# Tuning a minibinder against SigW

The surface our binder covers is mostly helical: a stretch of leucines, alanines and a tyrosine, with arginines and aspartates scattered around it. It belongs to SigW, an ECF sigma factor of bacterial RNA polymerase. We meet it with a 63-residue, three-helix minibinder.

Here is the target: MTVTREPRLGEPPPGETADRPERPDRGEAIDFDGLYHAHFRSLTLQLAAYCGDLSQAQDLVQEAFCRAFARWSRVSRYDDPVAWVRRVAWNLATSRWRRLRTAQSWLHRQREEHVPGPGPDRVALTAALAQLPTPQRRAVVLHYLADLSVVQIAEQEGVPEGTVKSWLHRGRAALAAQLTTTNEVNHHD

And here is our starting binder: MSEKNLSLEEQLYLELFKLAFKMSKEGYGDFDFEKILKQLGGKFSEDFIKEFKKLYEEYKKER

In silico complex, binder last:
């Protein structure tokens, strides 16, 4: 498969504020296989929690690592190559999820008419995450599953910390409310 | 690692429960984890149930 043009994802140049200090004693960069082996699964699970699709999550993380490989001489020199891969993977997921969300909302409505809902607790967890607006869902998954601080999320997403705090506050509240409501309210289905 | 006996789907659900545990520690959500575990019984492997209980015990220690 050939990409006809470069992805539009905002991979900011190492636009870390003022040239990031280079490691004075940077020895051998971590090799690519080591990075891949250490992080592929965790990133896949995080993206799958975000998008609700394991196969798509695997594909997106694989693509992010392919891009890291293509730029390995540069990526291996960053202070945190995993953060670079994670950012690429999440940018890919956001762009692809946005397209799929539009199409799947239409298809999901039609499937509800043809397929009865599955068991309540499994649907409630994944459905509650899927119902969050995209920024809130991203923030919640990055914070609780990827263990990023507010500062780290703000840096990755290119937004002020106050924005991240708002996303987390709203996301937590919405998840708690949705999960409590699902447990108490039986749809007449 | 014992987690390698789990399907990716099972691993995903453990990650979702990890998220729920952390939120509950912060006061968000009133999950009944034992009820949820019973509702998952029969559908998931014994290895999954073992890993779920391990996560739950770690969660209880931190509280």
């Amino acid at each position: 498969m050939t990409v006809t043009r470069e992805p539009r994802l905002g991979e900011p140049p190492p636009g870390e504020t003022a040239d990031r200090p280079e490691r004075p004693d940077r020895g051998e960069a971590i090799d690519f296989d080591g990075l891949y082996h250490a992080h592929f699964r965790s990133l896949t699970l995080q993206l799958a929690a975000y998008c609700g699709d394991l196969s798509q999550a695997q594909d997106l993380v694989q693509e992010a690592f392919c891009r890291a490989f293509a730029r390995w001489s540069r990526v291996s020199r960053y202070d945190d190559p995993v953060a670079w891969v994670r950012r690429v993977a999440w940018n890919l997921a956001t762009s692809r999820w946005r397209r799929l969300r539009t199409a799947q909302s239409w298809l999901h409505r039609q499937r509800e008419e043809h397929v009865p809902g599955p068991g309540p607790d499994r649907v409630a967890l994944t459905a509650a995450l899927a119902q969050l607006p995209t920024p809130q869902r991203r923030a919640v998954v990055l914070h609780y599953l990827a263990d990023l601080s507010v500062v780290q999320i703000a840096e990755q997403e290119g937004v002020p910390e106050g924005t991240v705090k708002s996303w987390l506050h709203r996301g937590r509240a919405a998840l708690a409310a949705q999960l409590t409501t699902t447990n108490e309210v039986n749809h007449h289905d | 690692m014992s987690e390698k006996n789990l399907s990716l789907e099972e691993q995903l659900y453990l990650e979702l429960f990890k998220l729920a545990f952390k939120m509950s520690k912060e006061g968000y959500g009133d999950f009944d984890f034992e009820k949820i575990l019973k509702q998952l019984g029969g559908k998931f492997s014994e290895d999954f149930i073992k890993e779920f209980k391990k996560l739950y015990e770690e969660y209880k220690k931190e509280r």

Every structure and binding outcome here comes from computation rather than experiment. Mutations are always in the binder, and each mutant is built on, and compared with, the running best.

## p.Leu16Ala, p.Lys22Met and p.Glu26Asp

We begin in helix 1, where Leu16 rests on target Leu125. Lys22 and Glu26 both pack against and hydrogen-bond to target Tyr144, and form salt bridges to target Asp147 and Arg172, respectively.

In the prediction, these mutations render the binder far less sticky. Both salt bridges go, along with position 22's hydrogen bond, and alanine offers Leu125 less surface. Any of these losses could contribute.

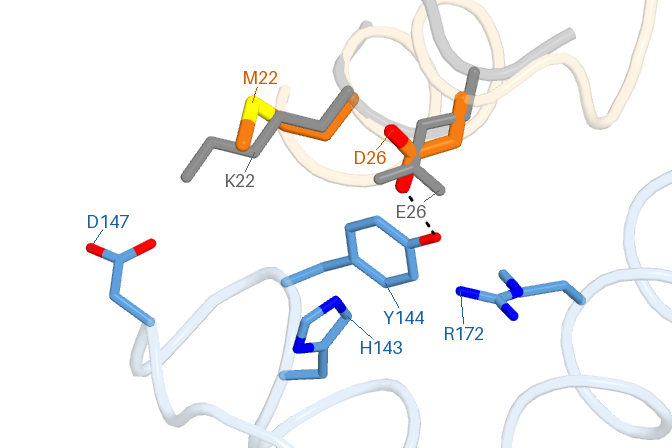
Here are p.Glu26Asp and p.Lys22Met near target Tyr144, Asp147 and Arg172, with old side chains gray, new ones orange and target residues blue. In every panel, a dashed line is a polar contact in that particular model; the text follows the consensus of the predictions, so the two can differ.

## p.Lys4Glu

Lys4, in the opening loop, grazes target Arg41. Our model estimates that reversing its charge leaves binding about the same. Glutamate ought to suit an arginine, but here it finds no lasting partner.

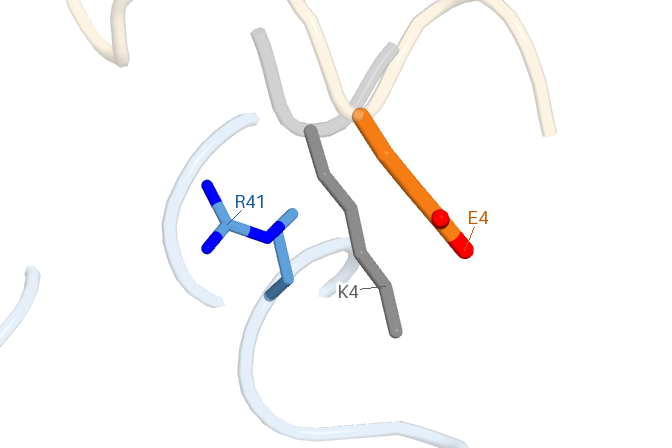
We see p.Lys4Glu with target Arg41.

## p.Leu16Arg, p.Lys22Leu and p.Lys43Glu

Leu16 touches target Leu125, Lys22 holds target Tyr144 and Asp147, and Lys43 sits in a loop without steady contact. With these mutations, the binder is predicted to bind far less strongly.

Arg16 actually reaches further, hydrogen-bonding to target Thr126 and the Ala48 backbone, but it brings a charge among nonpolar residues. Leu22 keeps only its packing on Tyr144, and Glu43 stays unengaged. Burying that charge and losing the lysine's polar bonds are both plausible costs.

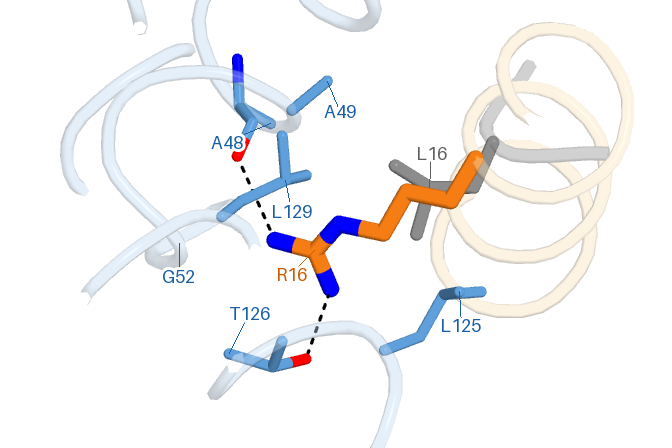
This is p.Leu16Arg among target Ala48, Ala49, Leu125, Thr126 and Leu129.

## p.Leu12Lys

Leu12, in helix 1, nestles against target Ala48, Ala49 and Leu54. Lysine here renders the modelled binder far less sticky. All three contacts vanish, probably because this greasy patch offers a charged group nothing in exchange for leaving water.

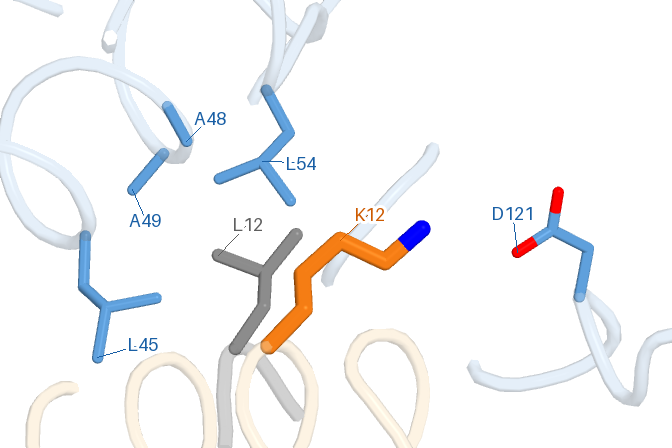
Here p.Leu12Lys appears with target Ala48, Ala49 and Leu54.

## p.Leu16Ile

Back to Leu16 and its partner, target Leu125. Our model estimates that isoleucine does not appreciably change binding. It keeps Leu125 and adds target Leu129, so a similarly sized hydrophobe seems an even trade.

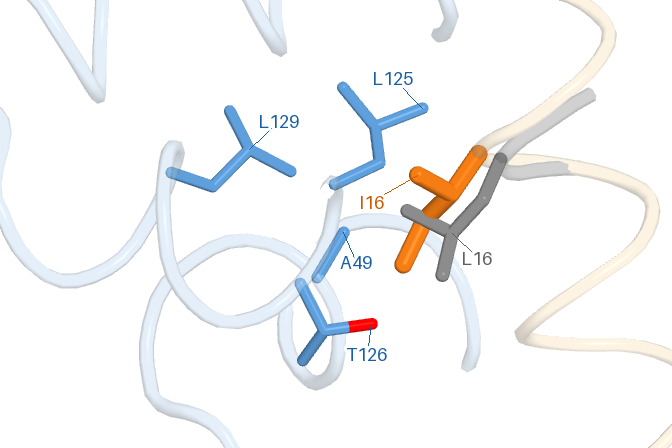
We see p.Leu16Ile beside target Leu125 and Leu129.

## p.Ala20Leu

Ala20, one helical turn along, has no steady target contact. If we make it leucine, the binder is expected to bind more strongly.

Leu20 reaches target Leu179, and binder Phe31 picks up target Ala176. The larger side chain probably fills nonpolar space that alanine leaves empty. This mutant becomes the running best.

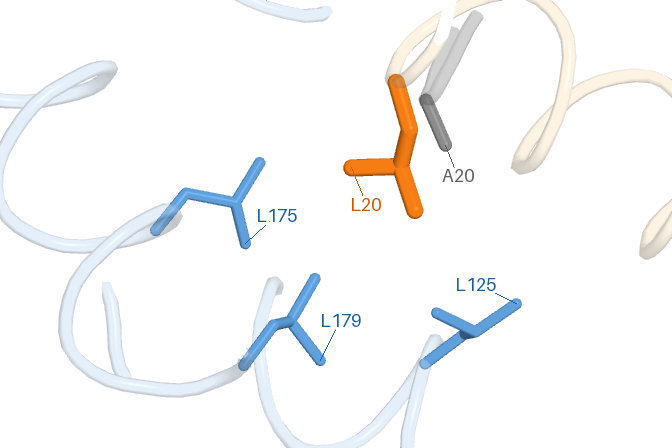
This is p.Ala20Leu with target Leu125, Leu175 and Leu179.

## p.Glu9Gln, p.Tyr13Phe and p.Ile36Leu

Glu9 forms a salt bridge with target Arg122, and Tyr13 packs on that arginine and hydrogen-bonds to its backbone. Ile36, in helix 2, touches target Leu125. These mutations leave the binder, as computed, no more or less sticky.

Gln9 shifts to target Leu54, Phe13 moves to target Val123, and Leu36 merely brushes target Leu179. The bonds to Arg122 appear dispensable, or else the new packing compensates.

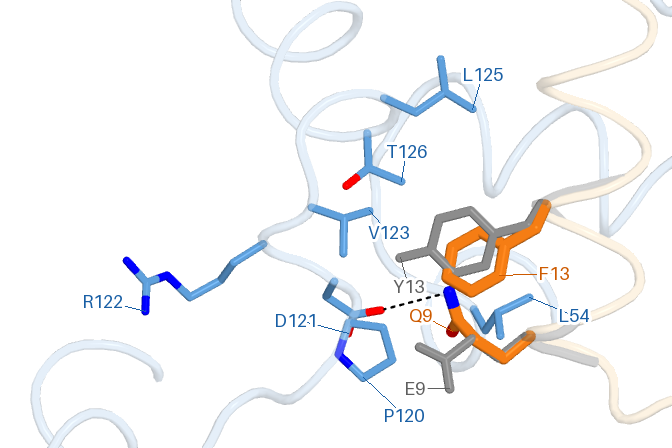
Here are p.Glu9Gln and p.Tyr13Phe around target Leu54, Arg122 and Val123.

## p.Tyr13Gln, p.Glu26Gln and p.Lys35Asn

Tyr13 lies on target Arg122, Glu26 engages target Tyr144 and Arg172, and Lys35, in helix 2, rests on target Asn183. Our model estimates little change in binding.

Gln13 and Asn35 only skim the target. Gln26 loses the salt bridge but keeps its hydrogen bond and packing with Tyr144, while binder Tyr28 gains a hydrogen bond to Arg172, perhaps making up the difference.

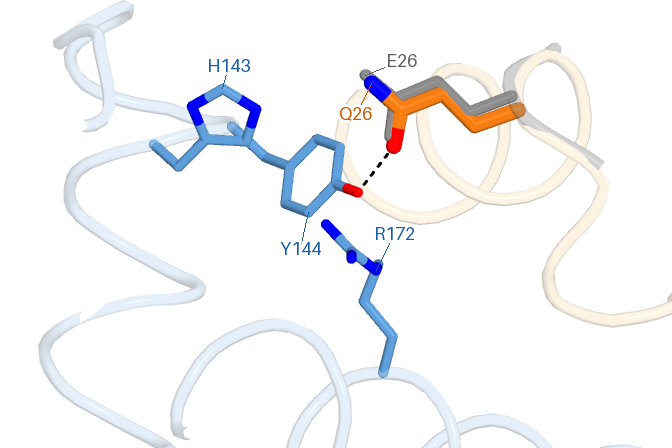
We see p.Glu26Gln with target Tyr144 and Arg172.

## p.Lys4Glu, p.Lys25Leu and p.Glu51Val

In the running best, neither Lys4, nor Lys25 in helix 1, nor Glu51 in helix 3 steadily touches the target. With all three mutated, the binder is predicted to bind more strongly, and this becomes the running best.

Glu4 now packs on target Arg41 and forms a salt bridge, while Leu25 and Val51 remain off the interface. It is tempting to credit the bridge, but p.Lys4Glu alone makes no difference in the starting binder, so we cannot single it out.

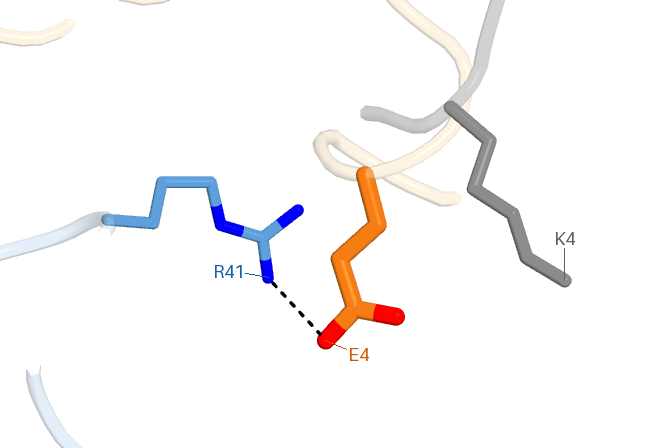
This is p.Lys4Glu beside target Arg41.

## p.Leu16Ile, p.Phe17Leu and p.Lys22Arg

Leu16 meets target Leu125, Phe17 has no regular partner, and Lys22 holds target Tyr144 and Asp147. These mutations render the binder neither stickier nor less sticky in the calculation.

Ile16 extends to target Thr126 and Leu129, and Leu17 reaches Leu125, although binder Glu26 loses its salt bridge. Arg22 reproduces the lysine's contacts, as we might expect from another long, positive side chain.

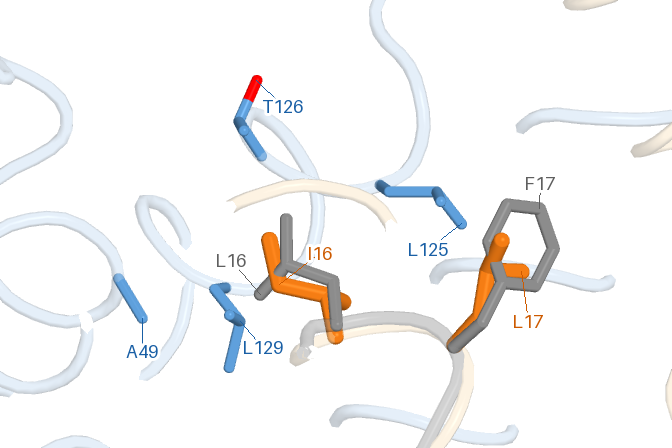
Here are p.Leu16Ile and p.Phe17Leu near target Leu125, Thr126 and Leu129.

## p.Glu9Gln, p.Glu26Asn and p.Lys43Leu

Glu9 pairs with target Arg122, Glu26 bonds to target Tyr144 and Arg172, and Lys43 is free. Our model estimates that this combination diminishes binding.

Gln9 again turns to target Leu54, Leu43 finds no partner, and Asn26 hardly reaches Tyr144. Since Gln9 is tolerated in an earlier mutant, suspicion falls on the lost bonds at position 26, though nothing isolates them.

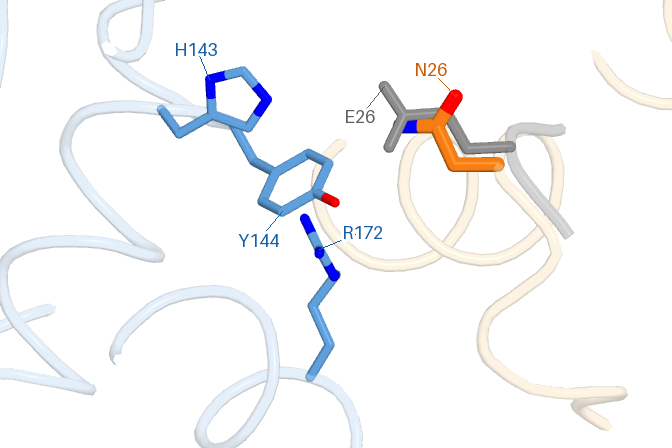
We see p.Glu26Asn with target Tyr144 and Arg172.

## p.Leu14Ile

Leu14 is in helix 1 but off the interface. With isoleucine there, the binder is expected to bind about as strongly. The new residue has no lasting target contact either.

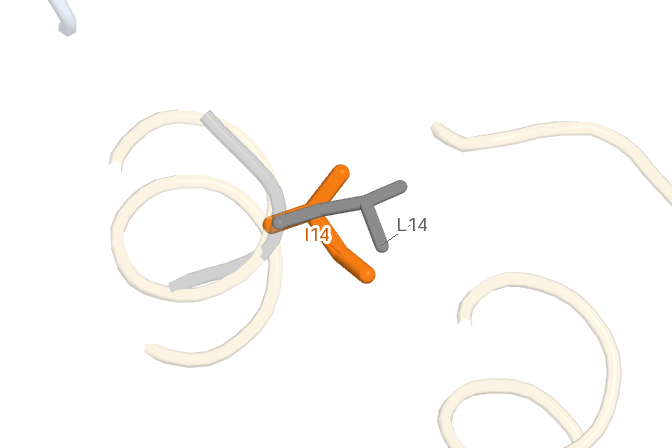
This is p.Leu14Ile, with no target residue near enough to draw.

## p.Glu26Asp

Now Glu26 changes alone, its partners still target Tyr144 and Arg172. Aspartate leaves the modelled binder about as sticky as before.

Although shorter, it keeps the hydrogen bond, packing and salt bridge. That points toward positions 16 and 22 as the trouble in our first mutant, though the background differs.

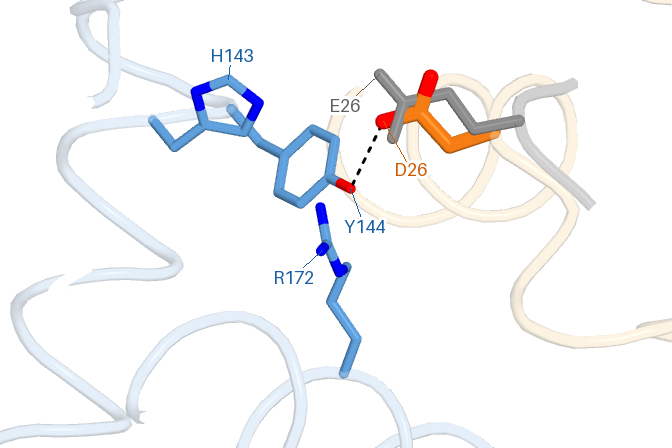
Here p.Glu26Asp appears beside target Tyr144 and Arg172.

## p.Leu40Ile

Leu40, in helix 2, leans on target Arg122 and Leu125. Our model estimates essentially unchanged binding with isoleucine. Both contacts survive, suggesting that either branching pattern fits.

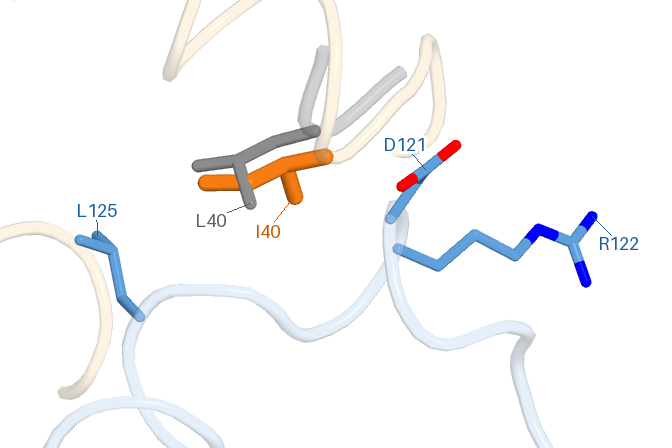
We see p.Leu40Ile with target Asp121, Arg122 and Leu125.

## p.Glu15Lys, p.Leu16Ile and p.Lys22Arg

Glu15 lies against target Leu45 and Leu145, Leu16 against target Leu125, and Lys22 against target Tyr144 and Asp147. So mutated, the binder is predicted to bind roughly as strongly.

Lys15 keeps only Leu45, Ile16 adds target Leu129, and Arg22 preserves the polar bonds. Position 15 seems to pack through its carbon chain, with either charge acceptable.

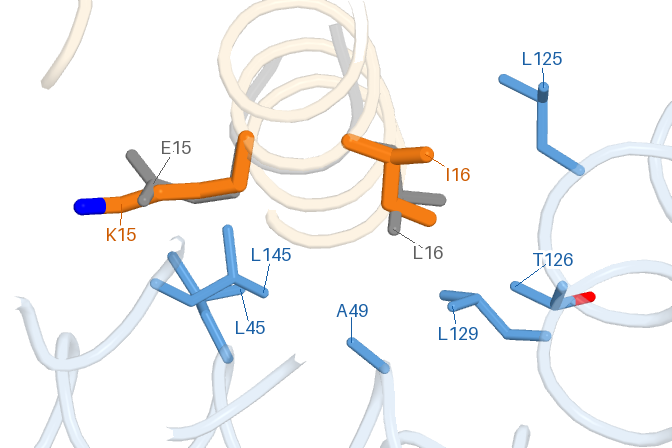
Here are p.Leu16Ile and p.Glu15Lys among target Leu45, Leu125, Leu129 and Leu145.

## p.Glu9Asp

Glu9 has its salt bridge to target Arg122. Shortening it to aspartate renders the binder no more or less sticky in the prediction. The bridge disappears and Asp9 just grazes target Leu54, so this charge pair probably contributes little.

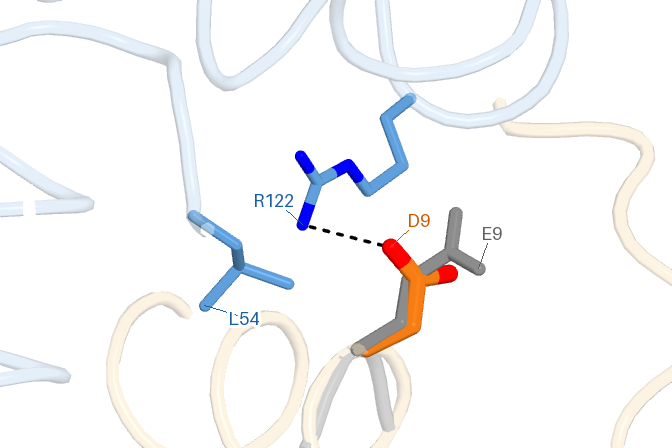
This is p.Glu9Asp with target Leu54 and Arg122.

## p.Leu19Trp

Leu19, in helix 1, packs against target Tyr144 and Leu145. Our model estimates that tryptophan diminishes binding.

The ring keeps both partners and adds target Leu129, Val140, Val141 and Leu175. But binder Glu15 loses its packing, and binder Lys22 its hydrogen bond to the Tyr144 backbone. The extra bulk probably unseats these neighbors, so touching more of the target need not help.

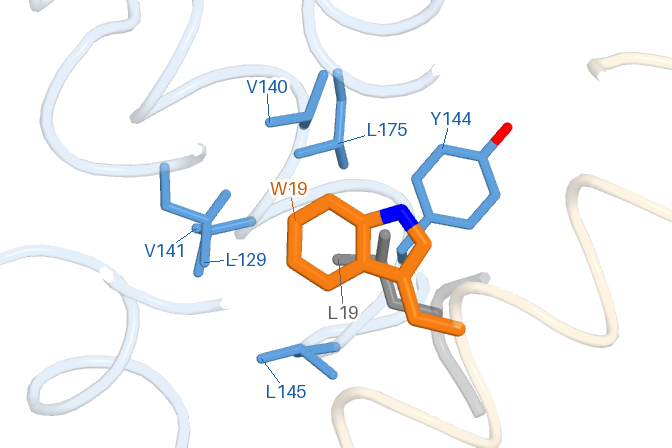
We see p.Leu19Trp among target Leu129, Val140, Val141, Tyr144, Leu145 and Leu175.

## What SigW asks of a binder

Our best design carries p.Ala20Leu together with p.Lys4Glu, p.Lys25Leu and p.Glu51Val. It is predicted to bind far better than the starting binder, with a confidently modelled interface.

Its sequence is: MSEENLSLEEQLYLELFKLLFKMSLEGYGDFDFEKILKQLGGKFSEDFIKVFKKLYEEYKKER

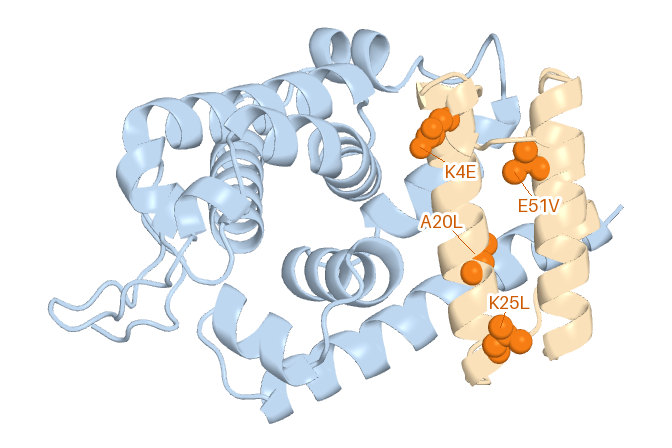
Here is the whole final complex, target pale blue and binder pale orange, with side chains that differ from the start as orange spheres.

The predictions favor medium-sized hydrophobes along the binder's helix 1: Leu12 on target Ala48, Ala49 and Leu54; leucine or isoleucine at 16 on target Leu125; Leu19 on target Tyr144 and Leu145; and Leu20 reaching target Leu179. Binder Leu8 and Met23 extend this stripe but remain untested.

Around target Tyr144, they favor lysine or arginine at binder position 22, pairing with target Asp147, and a hydrogen-bonding glutamate, aspartate or glutamine at 26. Binder Glu4 can pair with target Arg41, though its own contribution is uncertain, and binder positions 9, 13 and 15 look forgiving.

They argue against lysine at 12 and tryptophan at 19. More tentatively, because these mutations never appear alone, they also disfavor alanine or arginine at 16, a nonpolar residue at 22 and asparagine at 26.